Scientist: The target is a peptidase from Paenibacillus.

Target sequence: MKLQDVKKDYGLIVSLGSSCAPAINLKRYGLRKFSMPLDWMISYSLADVNRLLKNEFKNFMDFRNLHPLDETHFLLDDGDPVYLDHSRNNLSPSYFIRDSLYNIISAHDFPIIPGQGWSASYPAYRLKLEYRVGRFWNSLLSSDNSFFIRWFASAEQVLELHRILSKLLDNKKFTILILNPIPGLTLTREAEWGIGNVCVLEVPGDMNDYANWDYILQGISLNHS

Starting minibinder sequence: MRTYEEVVKELKERHDELSIDELARIFAEAFEAMRADFGLEELREMLETEEGRRLFQKFLKAN

Modelled complex:
């Protein structure tokens, strides 16, 4: 499937990771209505996301699976920066919290608050996650034509994703776009993996390069379903 | 600014008498106090759905 073939209208557009960059760029183009469960997370391997989808998010981010990492980042509110005060001089810091069952990291949702541990915000986080997961499933069931975008995957992992989505969507249409960074590549180019409804692009390694995202996303639109 | 526990107590005591907008504002206060970013608009949208109201009741029972 060529890049030109994916440039059409979709009822739903979803980031599957590997970071927040796809969700940020979908937001820049008006290609999403709200946060999806994986938008503000790090997933090293599409295989872990496949297992999460196959298990229908069962036990995802359960408290007993959670471990803070040494790394930190900043809070996001649906992709927007959050500040410590009205001066907008200082970003609010966030823990990296790893789910050990799925090997997926929350990077933008657990505030670092002086005098409190990482788990102080877990009740609020849990409610938010459960709502977003339910909304994600309802959106999939109501859409006739879904689009999935993933940064970094192997052909084997995408073949498994294709099988999982085929079962979940019960013959509803879907398209998968894969963006694979290639060391030293300067221009985006198309690849062919021979998997139906899958478009594969080999891309430069900088996932923050807006010109590349503009090239990829231009001509993709979200319809009213 | 009230503590998370004070706000949750109010929600347990008054949720049946409050509008969706009032509930969302009280929830947003709790989450802002913890700097947990579940924004007011998303909370309001959640509370307008049957599934969101079910999750809200589950949250109250757990806390």
């Amino acid at each position: 499937m060529k890049l030109q073939d994916v440039k059409k209208d979709y009822g739903l557009i979803v980031s599957l990771g590997s970071s927040c960059a796809p969700a940020i760029n979908l937001k820049r183009y008006g290609l999403r209505k709200f946060s999806m469960p994986l938008d503000w997370m790090i997933s090293y391997s599409l295989a872990d996301v496949n297992r999460l989808l196959k298990n229908e998010f069962k036990n995802f981010m359960d408290f007993r699976n959670l471990h803070p990492l040494d790394e930190t980042h900043f809070l996001l509110d649906d992709g927007d920066p959050v500040y410590l005060d009205h001066s907008r001089n200082n970003l609010s810091p966030s823990y990296f919290i790893r789910d050990s069952l799925y090997n997926i990291i929350s990077a933008h949702d657990f505030p670092i608050i002086p005098g409190q541990g990482w788990s102080a915000s877990y009740p609020a986080y849990r409610l938010k996650l459960e709502y977003r997961v339910g909304r994600f499933w309802n959106s999939l069931l109501s859409s006739d034509n879904s689009f999935f975008i993933r940064w970094f995957a192997s052909a084997e992992q995408v073949l498994e994703l294709h099988r999982i989505l085929s079962k979940l969507l019960d013959n509803k249409k879907f398209t998968i776009l894969i963006l694979n960074p290639i060391p030293g590549l300067t221009l985006t180019r198309e690849a062919e993996w021979g998997i139906g409804n899958v478009c594969v692009l080999e891309v430069p390694g900088d996932m923050n390069d807006y010109a590349n995202w503009d090239y990829i996303l231009q001509g993709i639109s979200l319809n009213h379903s | 600014m009230r503590t998370y526990e004070e706000v949750v107590k109010e929600l347990k005591e008054r949720h049946d008498e409050l509008s969706i907008d009032e509930l969302a504002r009280i929830f947003a206060e709790a989450f802002e106090a913890m700097r947990a970013d579940f924004g007011l608009e998303e909370l309001r949208e959640m509370l307008e759905t049957e599934e969101g109201r079910r999750l809200f009741q589950k949250f109250l029972k757990a806390n």

Colleague: The structures and binding effects here are all computed, and would need confirming by experiment.

Scientist: Is binding better after F31M, in the binder's second helix?

Colleague: Far better, the prediction says. Phe31 rests against the target's Ala124 and Leu127, while Met31 keeps only Ala124. A slimmer, flexible side chain may fit more easily against this target helix. The edit enters the parent sequence, the best design so far.

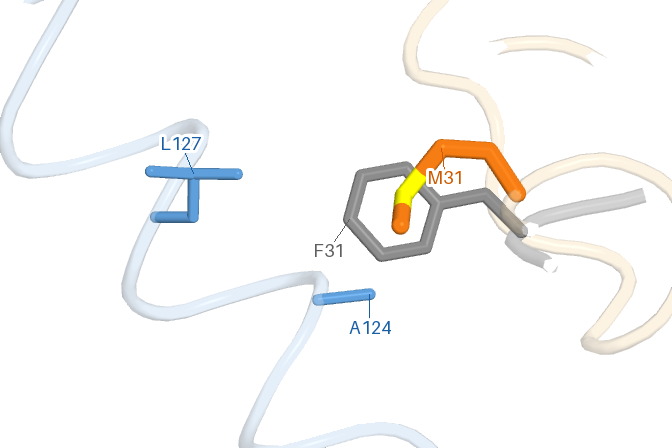
F31M beside target Ala124 and Leu127, with the old side chain gray, the new one orange and target residues blue. Only one of the repeated predictions is pictured each time, with dashes for its possible hydrogen bonds; the text counts only contacts that most of the models share.

Scientist: Does F56W, in the fourth helix, disrupt association with the target?

Colleague: Yes, predicted association is badly disrupted. Phe56 only grazes the target's Leu127, and with Trp56 the binder cannot be placed reliably. The larger ring might crowd its neighbours, though there are no contacts to check that against. Phe56 stays.

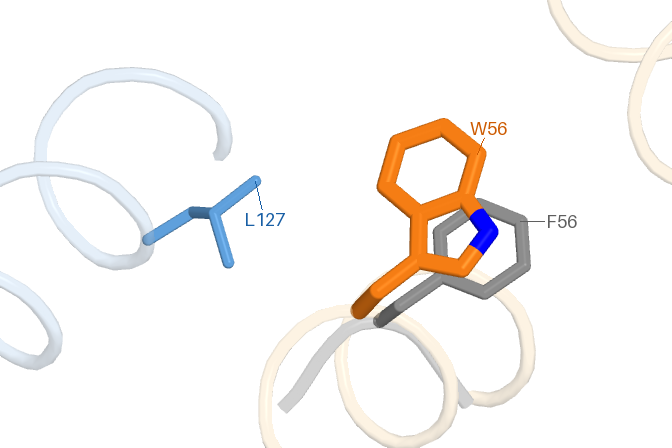
F56W near target Leu127.

Scientist: How does F27L, in the second helix, alter recognition of the target?

Colleague: Modelled recognition improves greatly, so Leu27 is carried forward. Both side chains lie against the target's Leu127, but the smaller one may let the binder settle differently. Binder Met34 gains contact with target Ala124, Arg35 reaches target Leu75, and Asp37 hydrogen-bonds to the backbone of target Asp78. In exchange, Asp37 leaves target Leu76, and binder Glu45 loses its salt bridge to target Arg135.

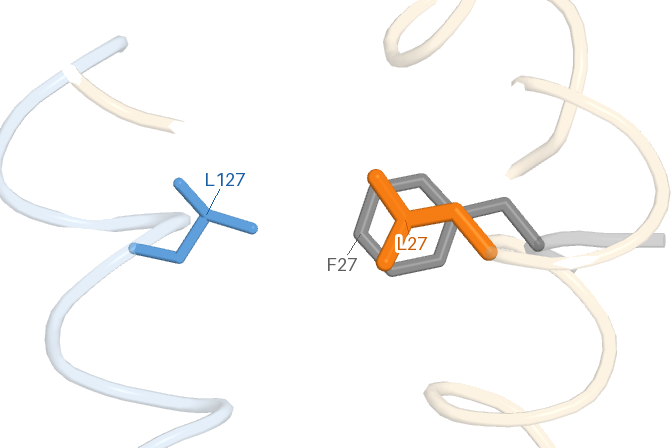
F27L beside target Leu127.

Scientist: Should a design with E42L in the third helix and N63L at the C-terminus bind worse than the parent sequence?

Colleague: Yes, it is expected to bind far worse, and both edits are dropped. Glu42 leans on the target's Tyr131 and forms salt bridges with its Arg132 and Arg135, whereas Asn63 just brushes target Pro123. The variant has no dependable placement. Losing the acid is the likelier cause, but the edits are not separated.

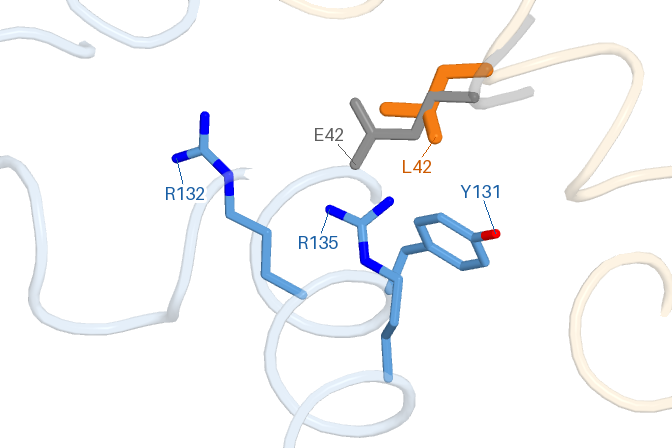
E42L with target Tyr131, Arg132 and Arg135.

Scientist: With F38M in the loop after the second helix and E45K in the third helix, is the design a poorer binder?

Colleague: Yes, a much poorer one in the prediction, so neither is kept. Met38 preserves the contacts of Phe38 with target Leu127, Lys128 and Tyr131. Glu45 skims target Tyr131 and Arg135, and Lys45 only the tyrosine. Despite some new packing elsewhere, target Arg132 loses a hydrogen bond with binder Asp37 and its salt bridge with binder Glu42. A positive charge may be unwelcome near these arginines, though this design alone cannot assign blame.

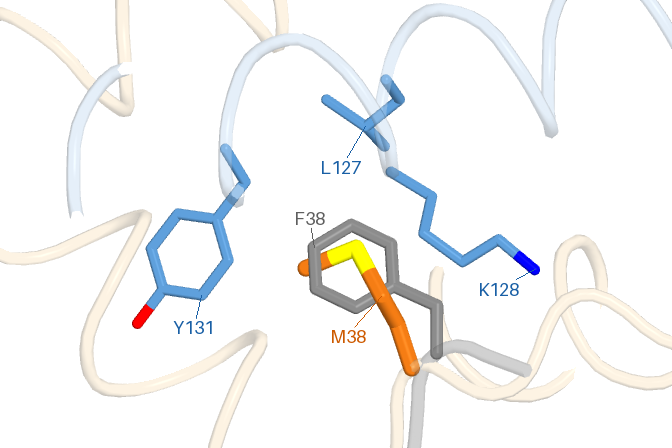
F38M with target Leu127, Lys128 and Tyr131.

Scientist: Is binding better after M34Y, in the second helix, together with F38D?

Colleague: No, it is predicted to be far worse, and the parent sequence stands. Met34 sits against target Ala120, Ser121 and Ala124, and Phe38 covers target Leu127, Lys128 and Tyr131. No trustworthy arrangement emerges for the variant. Tyrosine could be too bulky, or aspartate could be costly to bury against a largely nonpolar patch.

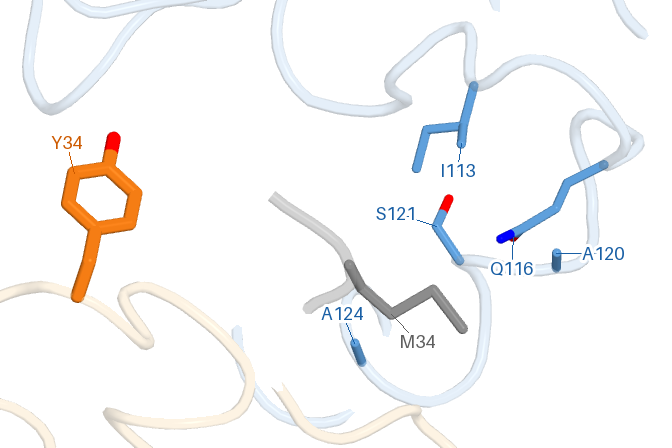
M34Y, overlaid on the parent's pose, with target Ile113, Gln116, Ala120, Ser121 and Ala124.

Scientist: Does F59L, in the fourth helix, disrupt association?

Colleague: Yes, severely, as modelled. Phe59 spans the target's Pro123 and Leu127, but Leu59 reaches only Leu127. The binder's loop also loses links to target Leu75, Asp78 and Arg132. Aromatic rings stack well on proline, so this ring may help hold the binder in position. Phe59 remains.

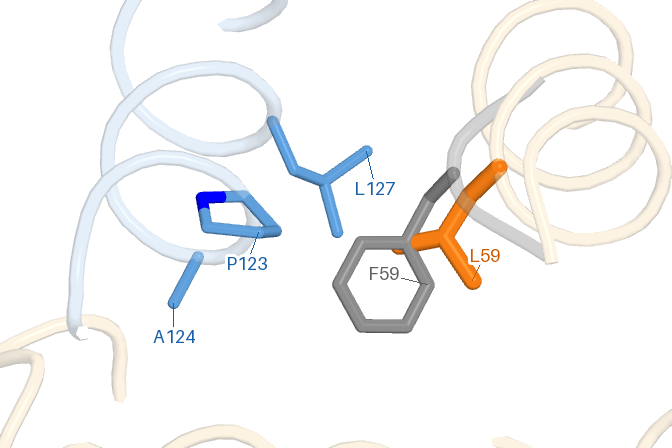
F59L with target Pro123, Ala124 and Leu127.

Scientist: How does F38M by itself alter recognition?

Colleague: Predicted recognition is about the same, and the parent sequence keeps Phe38. Met38 holds on to target Lys128 and Tyr131 but gives up Leu127, which binder Met31 picks up. Another sizeable hydrophobic residue thus seems acceptable here. That points to E45K, alone or in combination, as the trouble in the earlier pair.

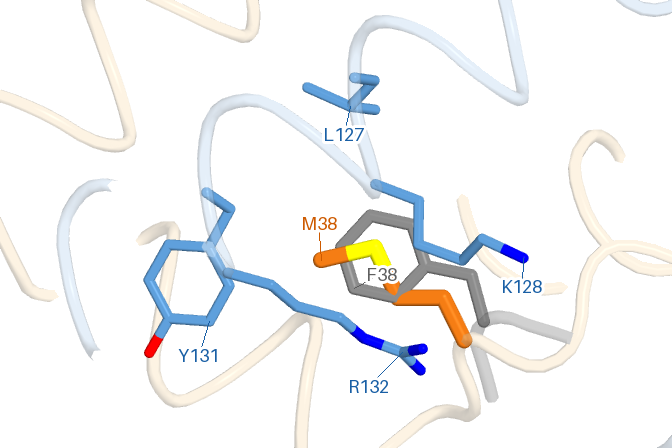
F38M with target Leu127, Lys128, Tyr131 and Arg132.

Scientist: Is the design with D37W, in the same loop, a poorer binder than the parent sequence?

Colleague: Yes, it is computed to be far poorer, so Asp37 stays. Although close to the target's acidic Asp77 and Asp109, Asp37 hydrogen-bonds to the backbone of target Asp78 and forms a salt bridge with target Arg132. Trp37 loses these, instead lying against target Asp77 and Val82 with a backbone hydrogen bond to Lys128. Binder Leu27, Met34 and Arg35 also shed contacts. This polar site apparently suits a small acid better than a large ring.

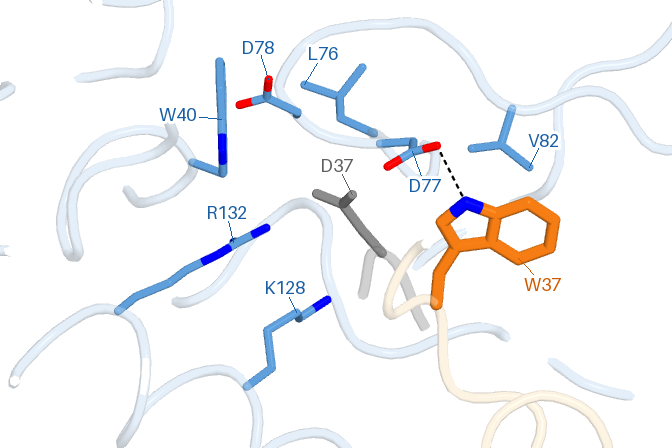
D37W among target Asp77, Asp78, Val82, Lys128 and Arg132.

Scientist: Is binding better after M46I, in the third helix, or not?

Colleague: Not better. Predicted binding is much worse, and Met46 is retained. Both residues contact the target's Leu127 and Tyr131, so the local contacts don't explain it. Isoleucine branches near the backbone and might shift the binder, which would fit Met34 leaving target Ala124 and Asp37 losing its hydrogen bond to target Asp78.

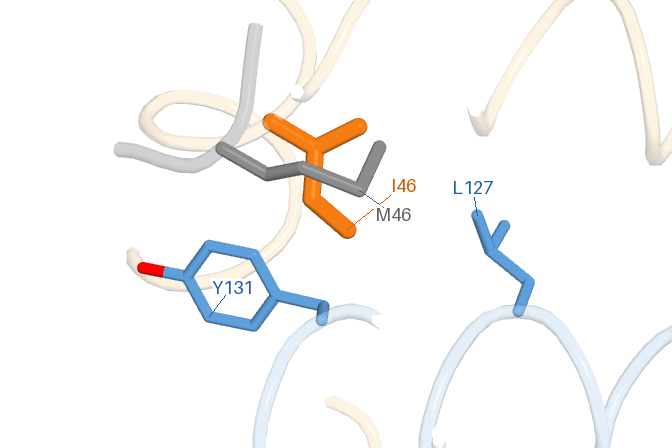
M46I beside target Leu127 and Tyr131.

Scientist: Does Y4W, in the first helix, disrupt association?

Colleague: No, modelled association is essentially unaffected. Tyr4 hardly reaches the target's Pro123 and Ala124, while Trp4 settles against both. Binder Lys58, meanwhile, stops packing against target Glu130. The extra surface brings no clear benefit, so the edit is left out.

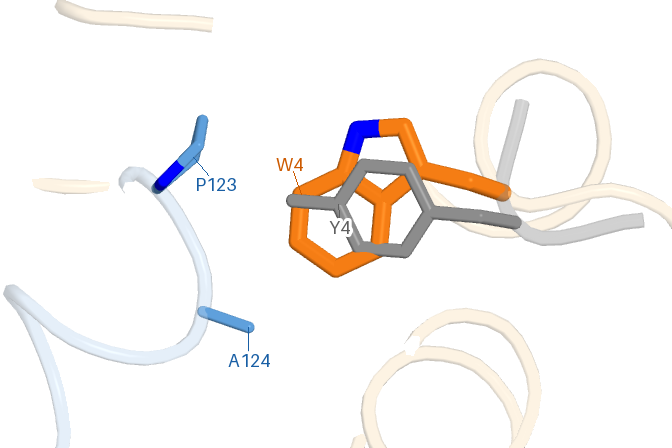
Y4W beside target Pro123 and Ala124.

Scientist: How do R35Q, in the loop after the second helix, and F56L alter recognition?

Colleague: It is predicted to stay roughly level, and neither edit is adopted. Gln35 keeps the packing of Arg35 against target Leu75 and Pro111 but lacks its hydrogen bond to target Ser92. Leu56, like Phe56, only grazes target Leu127. Unless the edits offset each other, both that hydrogen bond and that ring look dispensable.

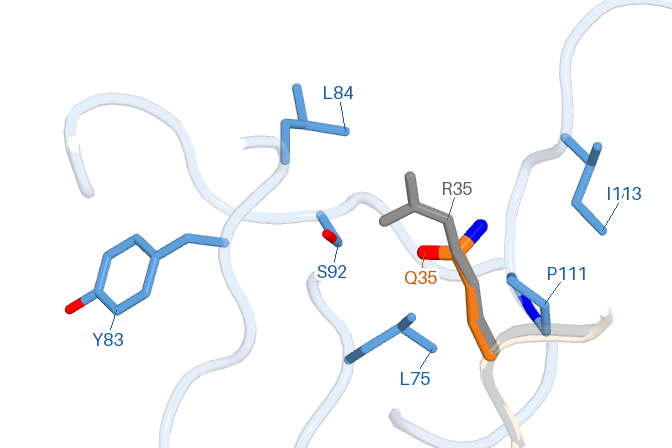
R35Q with target Leu75, Ser92, Pro111 and Ile113.

Scientist: Should M34R, with A36S in the adjoining loop, bind worse than the parent sequence?

Colleague: No, it is expected to bind better, and both edits join the parent sequence. Arg34 keeps the contacts of Met34 with target Ala120 and Ala124, drops Ser121, and adds a hydrogen bond to the Ala120 backbone. Ala36 lightly touches target Ala124, and Ser36 lightly touches target Lys128. Arginine's long stem and polar tip plausibly supply the gain, but neither edit appears alone.

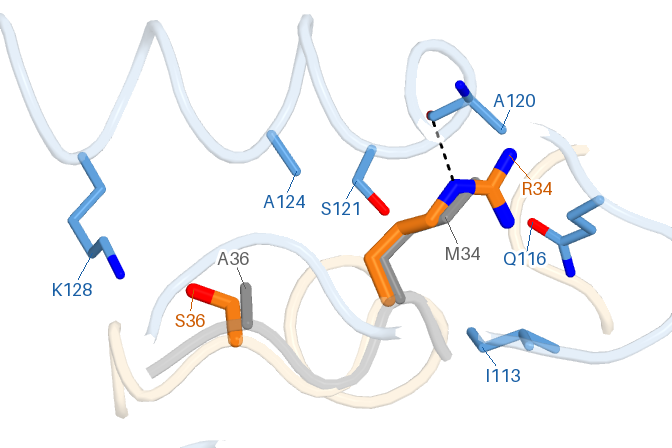
M34R and A36S with target Ala120, Ser121, Ala124 and Lys128.

Scientist: Is a design combining F38Q and F59L a poorer binder?

Colleague: Yes, far poorer by prediction, so it is set aside. It removes the rings that cover the target's Pro123, Leu127, Lys128 and Tyr131, and its bound position is uncertain. F59L is already damaging in an earlier parent sequence, so the share due to the polar Gln38 is unknown.

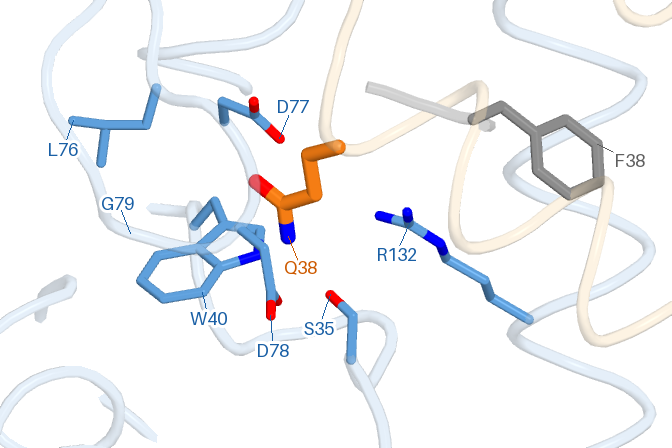
F38Q, overlaid on the parent's pose, with target Trp40, Leu76, Asp77, Asp78 and Arg132.

Scientist: Is binding better after H15V, in the first helix?

Colleague: No, predicted binding is about unchanged. Neither His15 nor Val15 makes lasting contact with the target, which probably explains the indifference, although binder Lys58 loses its packing against target Glu130. His15 stays.

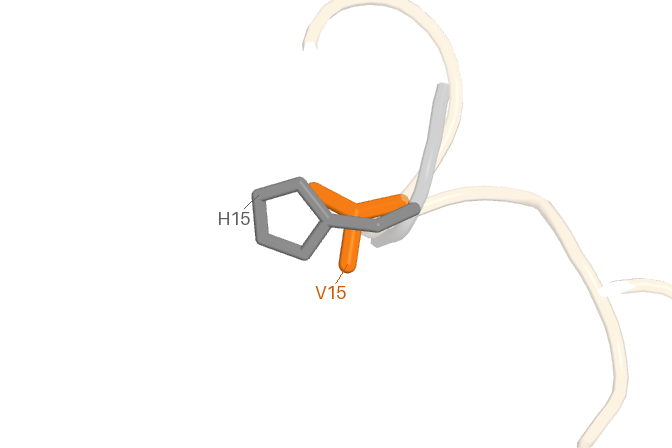
H15V, with no target residue near enough to be drawn.

Scientist: Which design is best overall?

Colleague: The one carrying F27L, F31M, M34R and A36S. It is predicted to bind far better than the start, with a confidently modelled interface.

Its sequence: MRTYEEVVKELKERHDELSIDELARILAEAMEARRSDFGLEELREMLETEEGRRLFQKFLKAN

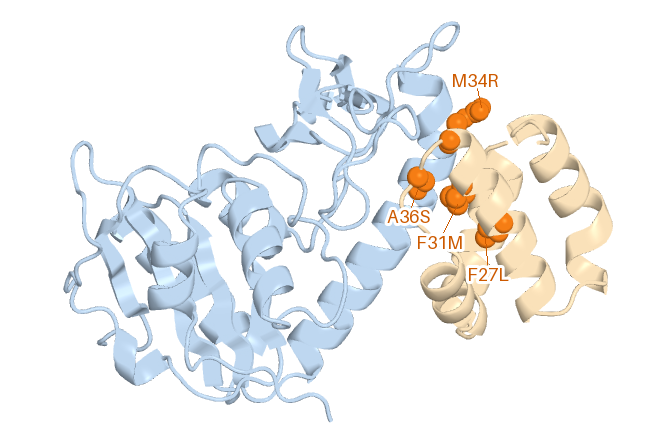
The final complex, with the target pale blue, the binder pale orange and side chains that differ from the start as orange spheres.

Scientist: What does this target want from a binder?

Colleague: The predictions favor hydrophobic cover along the target helix bearing Pro123, Ala124, Leu127 and Tyr131, with a particular shape at each binder position. Leu27 and Met31 do better than phenylalanine, Phe59 better than leucine, and Met46 better than isoleucine. Position 38 accepts phenylalanine or methionine.

Around that patch they favor polar partners: binder Glu42 for target Arg132 and Arg135, and binder Asp37 for target Lys128, Arg132 and the Asp78 backbone. Binder Arg34, favored together with Ser36, bonds to the target's Ala120 backbone, while position 35 can apparently be arginine or glutamine against target Leu75 and Pro111. Binder Leu55 and Lys58 meet target Glu130, though no design varies them.

The predictions argue against tryptophan at binder positions 37 and 56. Less certainly, since the evidence comes from paired edits, they also disfavor lysine at 45, a polar residue at 38 and losing the acid at 42.